# Fitting a helical minibinder to a UPF0235 protein

How can a binder cover a surface where greasy valines and prolines lie among charged side chains and exposed backbone? Burying nonpolar atoms is generally favorable, but polar groups that lose their water need new partners.

That is the problem posed by UPF0235 protein DES72_00360, from Pseudomonadota, to a 93-residue minibinder that meets it with helices 2 and 3. Every structure and effect on binding here is a computer's assessment of a modelled interface, not a measurement.

Target sequence: MSSLCLRPGRVKQPLWDNVWYRWIERDLELKLRVIPRSGRTEYGPVRGARLVVRVSGAPVDGKANAGLLKFLATSFACSRGSVTLVSGERSREKLVRIASPVVIPPVLRRGLKHLGG

Starting binder: MKEKKLTKKEKKEDKIAKKIMKKYAKQYSKYLKKNPKADEEKMYKVLVKLAKKRRKAFKKKGISKKIVHKQNFNFQQITTKFVDKAMEKLEAQ

The predicted pose of the binder on its target:
């Protein structure tokens, strides 16, 4: 089950290798797979224990990362400083942490498990 | 057990921040009651707008990051319950 759990601290989570997110106290960590050069930045499906995020613009370096982090901050209604790239600076497979998210985006709230769900 | 790690200054900030948080949570609850047919995307867009106003109010009052993070979590918990109830009613129709 890949549903996003909205009650951190009391939930027994599946193995981290098999899920696209986890709660660390009040913070939310997301395992992402980034697909560059999309027409617009948007959430995609969960694939291989990662949430796909399509990003507009170039696939390399800080431009793609900056756009991704801004998109996440806007999507979760939090400040840009609340979103941290934990790992994957030069990789399409990224780990991001969102400090104390205020709003959960609908597609993530519903816990989409797969493309076409 | 209440958390003993808040300083006297932080306790004052927490009271102010809690009032602001509750104000915007109440506004959201009122929106949902007035708009029972709103779909989830509309619920989300309104919530984002209110969350932004709430964040500006925190900034105006100089609320520290520690207290902001605490009240962000509280706001998210409260509004998620509102959305869950609203979605249950919408889906039952």
């Amino acid at each position: 089950m890949s549903s996003l759990c909205l009650r951190p601290g009391r939930v027994k989570q599946p193995l981290w290798d098999n899920v696209w997110y986890r709660w660390i106290e009040r913070d939310l960590e997301l395992k992402l797979r980034v697909i560059p050069r999309s027409g617009r930045t948007e959430y995609g499906p969960v694939r291989g224990a990662r949430l796909v995020v399509r990003v507009s613009g170039a696939p390399v370096d800080g431009k793609a990362n900056a756009g991704l982090l801004k998109f996440l901050a806007t999507s979760f209604a939090c400040s840009r400083g609340s979103v941290t790239l934990v790992s994957g600076e030069r990789s399409r497979e990224k780990l991001v942490r969102i400090a104390s998210p205020v709003v959960i985006p609908p597609v993530l709230r519903r816990g989409l498990k797969h493309l076409g769900g | 057990m209440k958390e003993k790690k808040l300083t006297k200054k932080e306790k004052k900030e927490d009271k102010i921040a809690k009032k602001i948080m509750k104000k915007y949570a109440k506004q959201y609850s009122k929106y949902l009651k007035k708009n029972p047919k709103a779909d989830e995307e509309k619920m989300y867009k309104v919530l984002v707008k209110l969350a932004k106003k709430r964040r500006k109010a925190f900034k105006k009052k100089g609320i520290s990051k520690k207290i902001v993070h605490k009240q962000n979590f509280n706001f998210q918990q409260i509004t998620t319950k509102f959305v869950d109830k609203a979605m249950e009613k919408l889906e039952a129709q």

Each round makes substitutions in the binder and compares the result with the best design so far, initially the starting one.

## Around the target's proline and valine stretch

Q: Binder Tyr44 lies against target Val103, Pro105 and Pro106 and hydrogen-bonds to the Ser75 backbone, while binder His69 touches target Ser100. What do Tyr44→Asn and His69→Tyr do?

A: Predicted affinity decreases sharply, and the binder cannot be placed reliably. Losing the ring at 44 is a plausible cause, though either substitution could contribute.

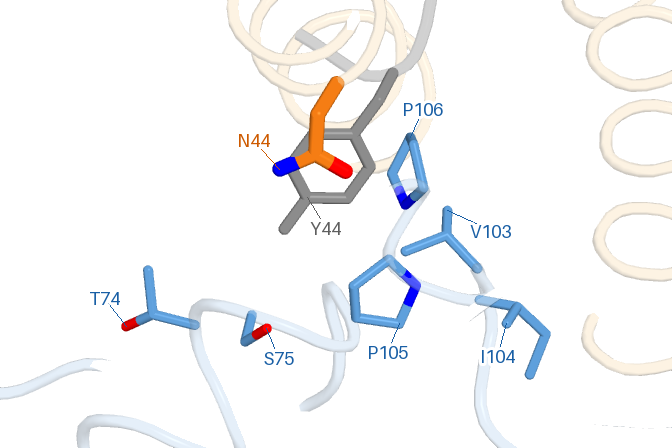
Tyr44→Asn near target Ser75, Val103 and Pro106, with the old side chain gray, the new one orange and target residues blue. In every panel, a dashed line is a polar contact in that particular model; the description keeps to bonds found in a majority of the models.

Q: What about His69→Arg, beside target Ser100, with Ala92→Lys in a loop lacking stable target contacts?

A: The pair is predicted to be neutral and is not kept. Arg69 still touches target Ser100 and adds a salt bridge to Asp27, perhaps too exposed to water to matter.

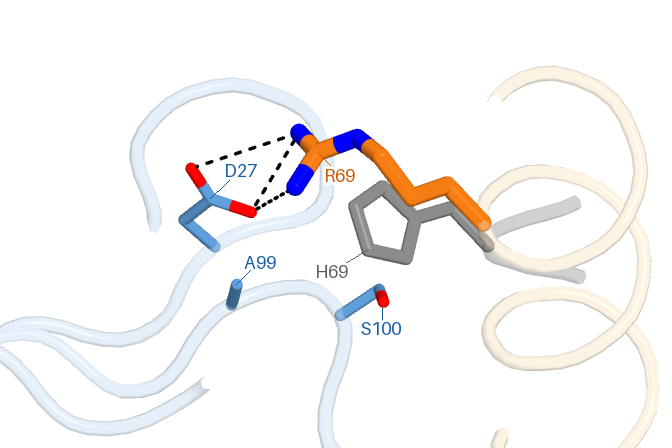
His69→Arg beside target Asp27, Ala99 and Ser100.

Q: Binder Asn72 rests on target Val102, and binder Gln77 grazes target Leu6 and Pro8. How do Asn72→Lys and Gln77→Ile fare?

A: They score far below the start, leaving the binding geometry uncertain. A charge beside the target's valine may be costly.

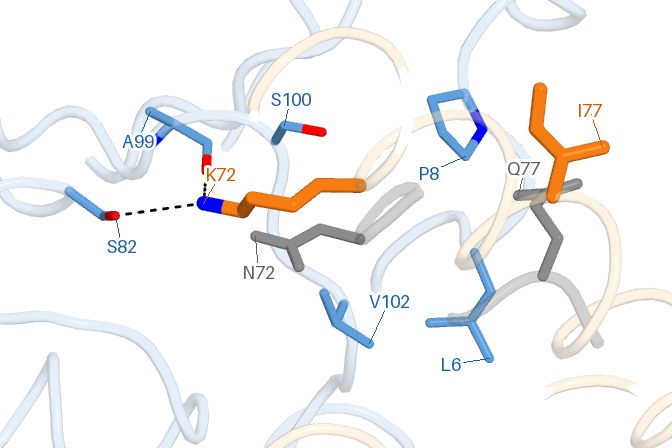
Asn72→Lys and Gln77→Ile with target Leu6, Pro8 and Val102.

Q: Binder Glu40 touches target Pro106 and pairs with Arg109 and Arg110. Binder Asn72 meets target Val102, and binder Phe73 meets target Pro8 and Arg26. What follows from Glu40→Lys, Asn72→Glu and Phe73→Thr?

A: The trio is predicted to be strongly deleterious, and no dependable complex emerges. Lysine facing the target's arginines suggests repulsion, although its effect is not isolated.

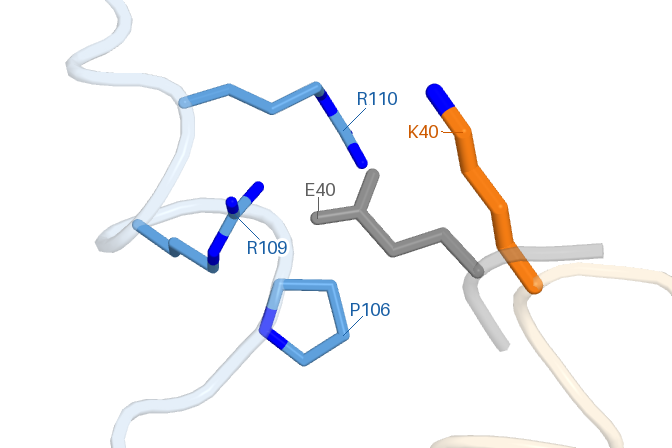
Glu40→Lys, overlaid on the earlier pose, near target Pro106, Arg109 and Arg110.

## Helix 3 and the target's tail

Q: Binder Phe73 contacts target Pro8 and Arg26, and binder Gln76 contacts target Pro101, Val102 and Ile104. What happens with Phe73→Ser and Gln76→Arg?

A: Predicted affinity increases, and both substitutions are carried forward. Ser73 still touches target Arg26 and hydrogen-bonds to the Gly117 backbone. Arg76 lies along target Trp23, Val102 and Ile104 and bonds to the backbones of Pro101 and Leu115. Binder Gln77 also gains a bond to the target's Gly116 backbone. Together, a small hydroxyl-bearing residue and a long hydrogen-bond donor seem to secure the target's C-terminal tail.

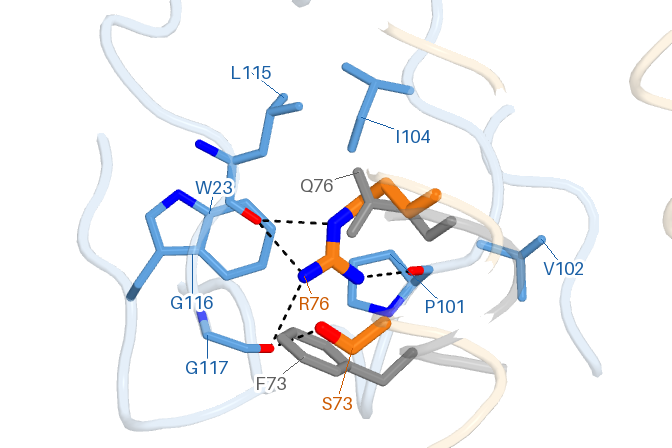
Gln76→Arg and Phe73→Ser among target Trp23, Pro101, Leu115 and Gly117.

Q: Binder Ser73 now meets target Arg26 and Gly117, while binder Arg54 skims target Val102. How do Ser73→Leu and Arg54→Lys compare?

A: They are predicted to diminish binding. Lys54 remains peripheral, while Leu73 touches target Gly117 without the hydrogen bond, and neighboring bonds to target Ser100 disappear. This suggests that a small polar residue suits position 73.

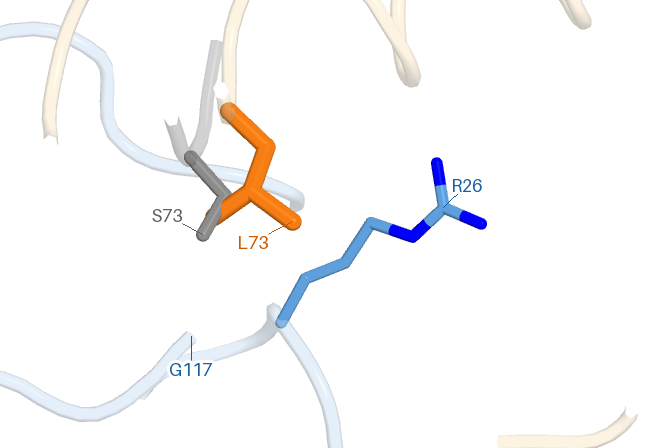
Ser73→Leu with target Arg26 and Gly117.

Q: Binder Tyr44 spans target Ser75, Val103, Pro105 and Pro106, and binder Arg76 reaches target Trp23, Pro101 and Leu115. What comes of Tyr44→Leu with Arg76→Trp?

A: Predicted affinity falls steeply, with no trustworthy placement. Neither replacement can reproduce its predecessor's hydrogen bonds and shape, so either may be responsible.

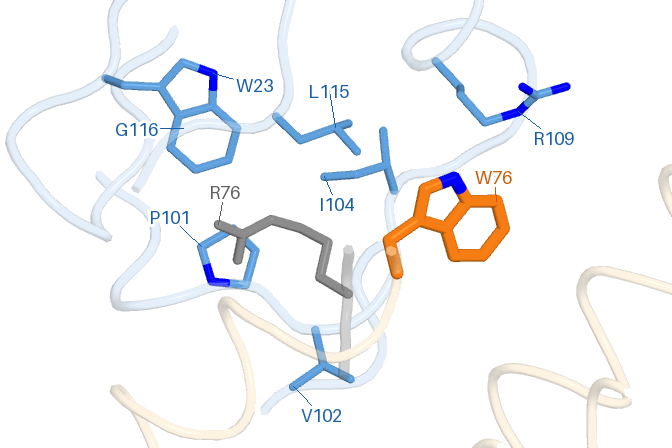
Arg76→Trp, overlaid on the earlier pose, near target Trp23, Ile104 and Leu115.

Q: Binder Glu41 brushes target Pro106, binder Phe75 covers target Val102, and binder Arg76 links target Pro101 and Leu115. What do Glu41→Asp, Phe75→Lys and Arg76→Ala bring?

A: This round scores far below the best design so far, and the binder shifts. Asp41 pairs with target Arg110, Lys75 stays on target Val102, and Ala76 touches only target Ser100. The new salt bridge apparently cannot offset the lost packing and backbone bonds.

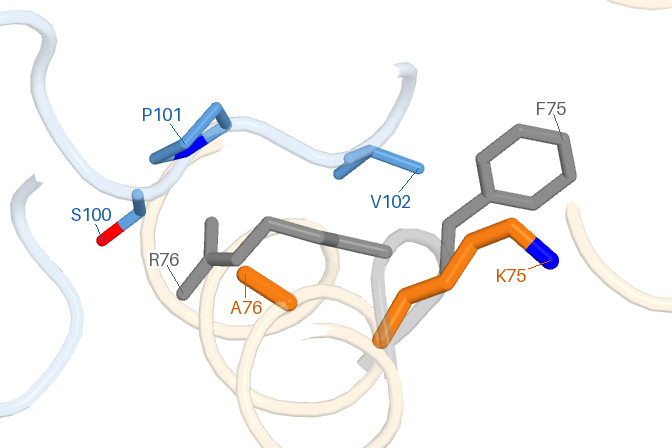
Arg76→Ala and Phe75→Lys near target Ser100, Pro101 and Val102, with the old binder overlaid on the new pose.

Q: Binder Arg76 bonds to the target backbone at Pro101 and Leu115, as binder Gln77 does at Gly116. What is the effect of Arg76→Phe and Gln77→Thr?

A: Predicted binding is about unchanged, so Arg76 and Gln77 stay. Those bonds vanish and Thr77 makes no lasting contact, but Phe76 still covers target Trp23, Val102 and Ile104. Aromatic packing may compensate for the missing hydrogen bonds.

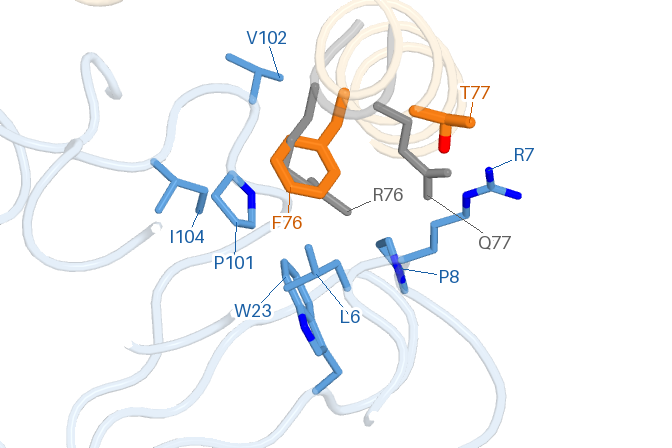
Arg76→Phe and Gln77→Thr with target Pro8, Trp23, Val102 and Ile104.

## Where helices 2 and 3 share the surface

Q: Binder Tyr44 bonds to the target's Ser75 backbone, and binder Phe75 sits on target Val102. How do Tyr44→Phe and Phe75→Leu turn out?

A: They are predicted to diminish binding greatly. Both residues keep their nonpolar partners, but the bond to target Ser75 goes, as does binder Glu40's salt bridge to target Arg109. The tyrosine hydroxyl probably matters, though the smaller Leu75 may share the blame.

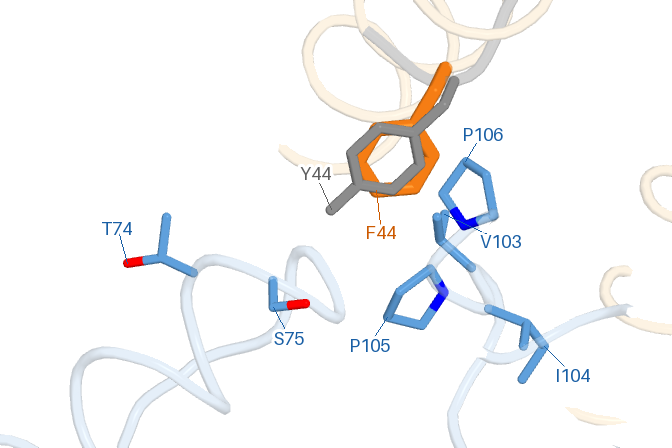
Tyr44→Phe beside target Ser75, Val103, Pro105 and Pro106.

Q: Binder Leu47 touches target Val103, binder Thr80 touches target Leu115, and binder Val83 just reaches target Arg109. What about Leu47→Ala, Thr80→Asn and Val83→Thr?

A: The combination is predicted to boost binding and becomes the best design so far. Asn80 stays against target Leu115 and hydrogen-bonds to Arg109, while Thr83 remains marginal. Ala47 still meets target Val103, and binder Tyr44 and Val48 gain contacts with target Ile104 and Val103, respectively. The new bond and a closer fit of helix 2 may both help.

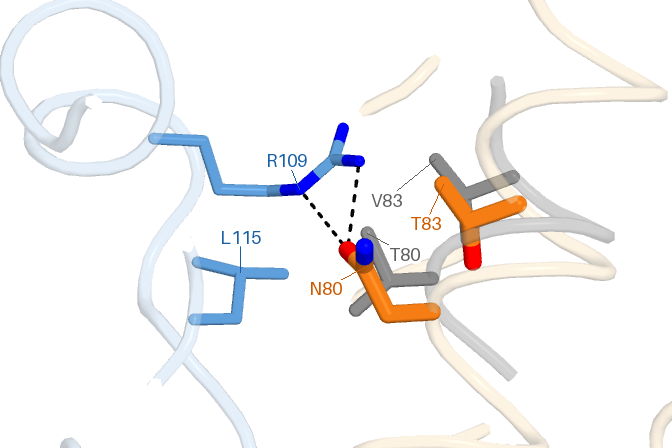
Thr80→Asn and Val83→Thr near target Arg109 and Leu115.

Q: Binder Arg55 bonds to the target's Cys78 backbone, binder Asn72 touches target Ser100 and Val102, and binder Arg76 bonds to the target backbone at Pro101, Leu115 and Gly117. What do Arg55→Lys, Asn72→Arg and Arg76→Lys do?

A: Predicted affinity decreases markedly, and no convincing arrangement is found. Lysine lacks the broad, flat end shared by arginine and phenylalanine at 76, and Arg72 may crowd its site.

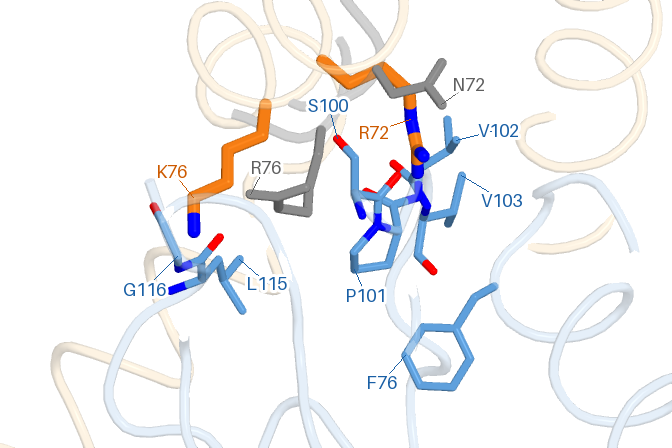
Arg76→Lys and Asn72→Arg, overlaid on the earlier pose, near target Ser100, Pro101, Val102 and Leu115.

Q: Binder Glu41 lightly contacts target Pro106, as binder Ala51 does target Ala77, Val102 and Val103. How do Glu41→Ile and Ala51→Leu fare?

A: The pair is predicted to be highly deleterious. Ile41 settles on target Pro106 and Leu51 on target Val102 and Val103, but binder Asn72 and Ser73 lose contacts with target Ser100. Extra bulk may disturb helix 3, though the contacts hardly explain so large a drop.

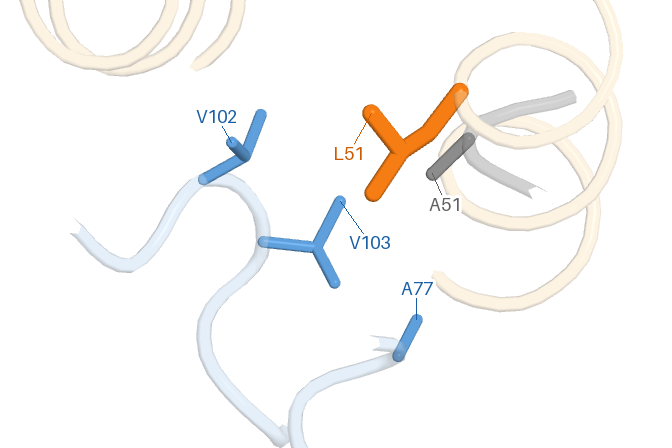
Ala51→Leu with target Ala77, Val102 and Val103.

## The polar rim and its neighbors

Q: Binder Arg55 bonds to the target's Cys78 backbone, binder Lys70 leans on target Arg26, and binder Asn80 engages target Arg109 and Leu115. What follows from Arg55→Ile, Lys70→Tyr and Asn80→Val?

A: The variant scores far below the best design so far, and its position is unresolved. Isoleucine and valine side chains cannot hydrogen-bond, which may leave polar target groups unpartnered.

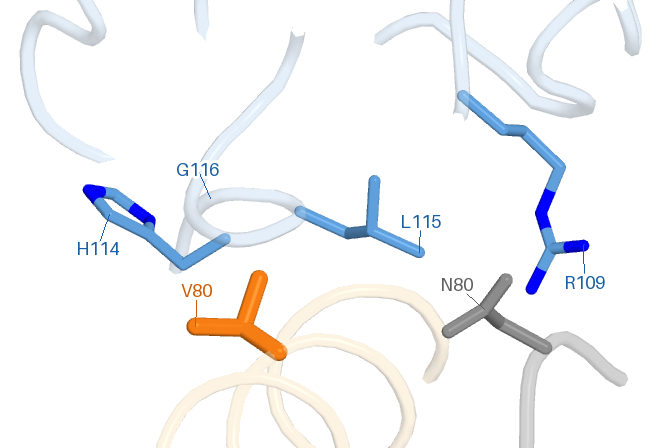
Asn80→Val, overlaid on the earlier pose, near target Arg109 and Leu115.

Q: Binder Asn72 meets target Ser100 and Val102, while binder Arg76 connects target Trp23, Pro101 and the tail. What happens with Asn72→Met and Arg76→Ile?

A: Predicted binding weakens greatly, and the binder moves. Met72 touches target Val102, while Ile76 slides toward target Arg26 and Ser100, leaving Ile104 and the tail. A short, branched side chain may fill this site less well than arginine or phenylalanine, although Met72 could also contribute.

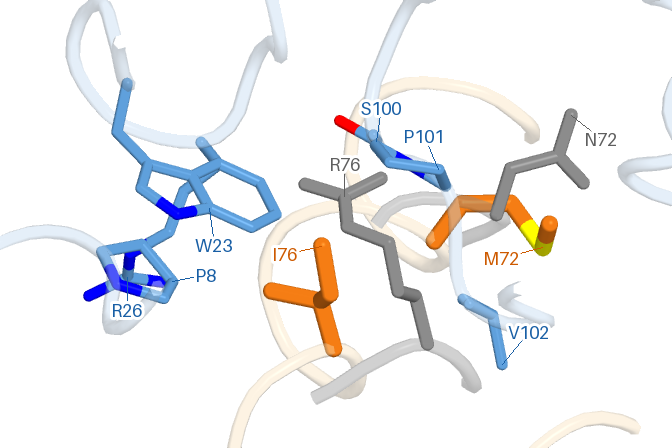
Arg76→Ile and Asn72→Met near target Trp23, Arg26 and Val102, with the old binder overlaid on the new pose.

Q: Binder Arg55 bonds to the target's Cys78 backbone, and binder His69 contacts target Arg26, Asp27, Ala99 and Ser100. How do Arg55→Asn and His69→Asn compare?

A: They are predicted to be neutral and are not adopted. Asn55 bonds to the target's Ala77 backbone instead, and Asn69 retains a backbone hydrogen bond with target Ser100. Both positions seem to accept another polar residue that preserves such bonds.

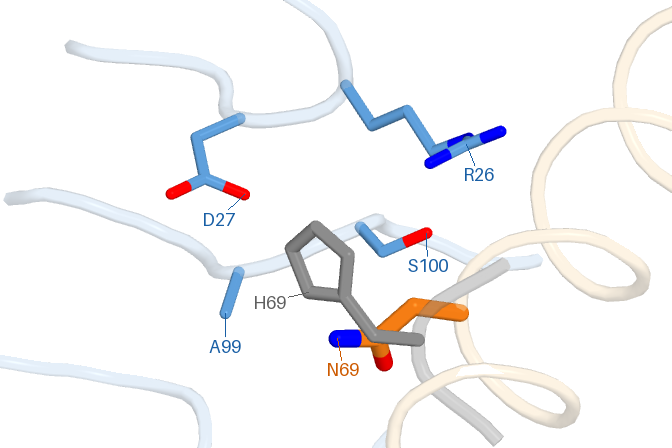
His69→Asn beside target Arg26, Asp27, Ala99 and Ser100.

## What this target wants

The best design overall carries Leu47→Ala, Phe73→Ser, Gln76→Arg, Thr80→Asn and Val83→Thr. Its interface is modelled with confidence, and its predicted binding is far above the start's.

Final binder: MKEKKLTKKEKKEDKIAKKIMKKYAKQYSKYLKKNPKADEEKMYKVAVKLAKKRRKAFKKKGISKKIVHKQNSNFRQITNKFTDKAMEKLEAQ

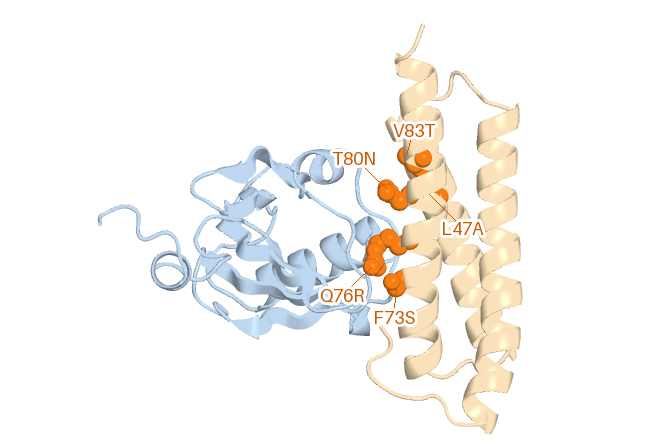
The final complex, with the target pale blue, the binder pale orange and side chains that differ from the start as orange spheres.

The predictions favor a binder that covers the target's Pro101 to Pro106 stretch while hydrogen-bonding to nearby backbone. Because substitutions always come in groups, each position's preference is an inference.

On binder helix 2, they favor tyrosine at 44 for its ring and hydroxyl, an acid at 40 facing target Arg109, and small residues at 47 and 51. On helix 3, they favor asparagine at 72, serine at 73, phenylalanine at 75 and a hydrogen-bond acceptor at 80. Position 76 needs a long or flat side chain across target Trp23, Val102 and Ile104: arginine also bonds to the tail, while phenylalanine appears comparable. Binder positions 55 and 69 tolerate some polar alternatives.

The predictions disfavor replacing binder Tyr44, reversing the charge at 40, putting charges against target Val102 from 72 or 75, enlarging 51, shrinking 76, and trading the hydrogen bonds at 73 and 80 for purely nonpolar side chains.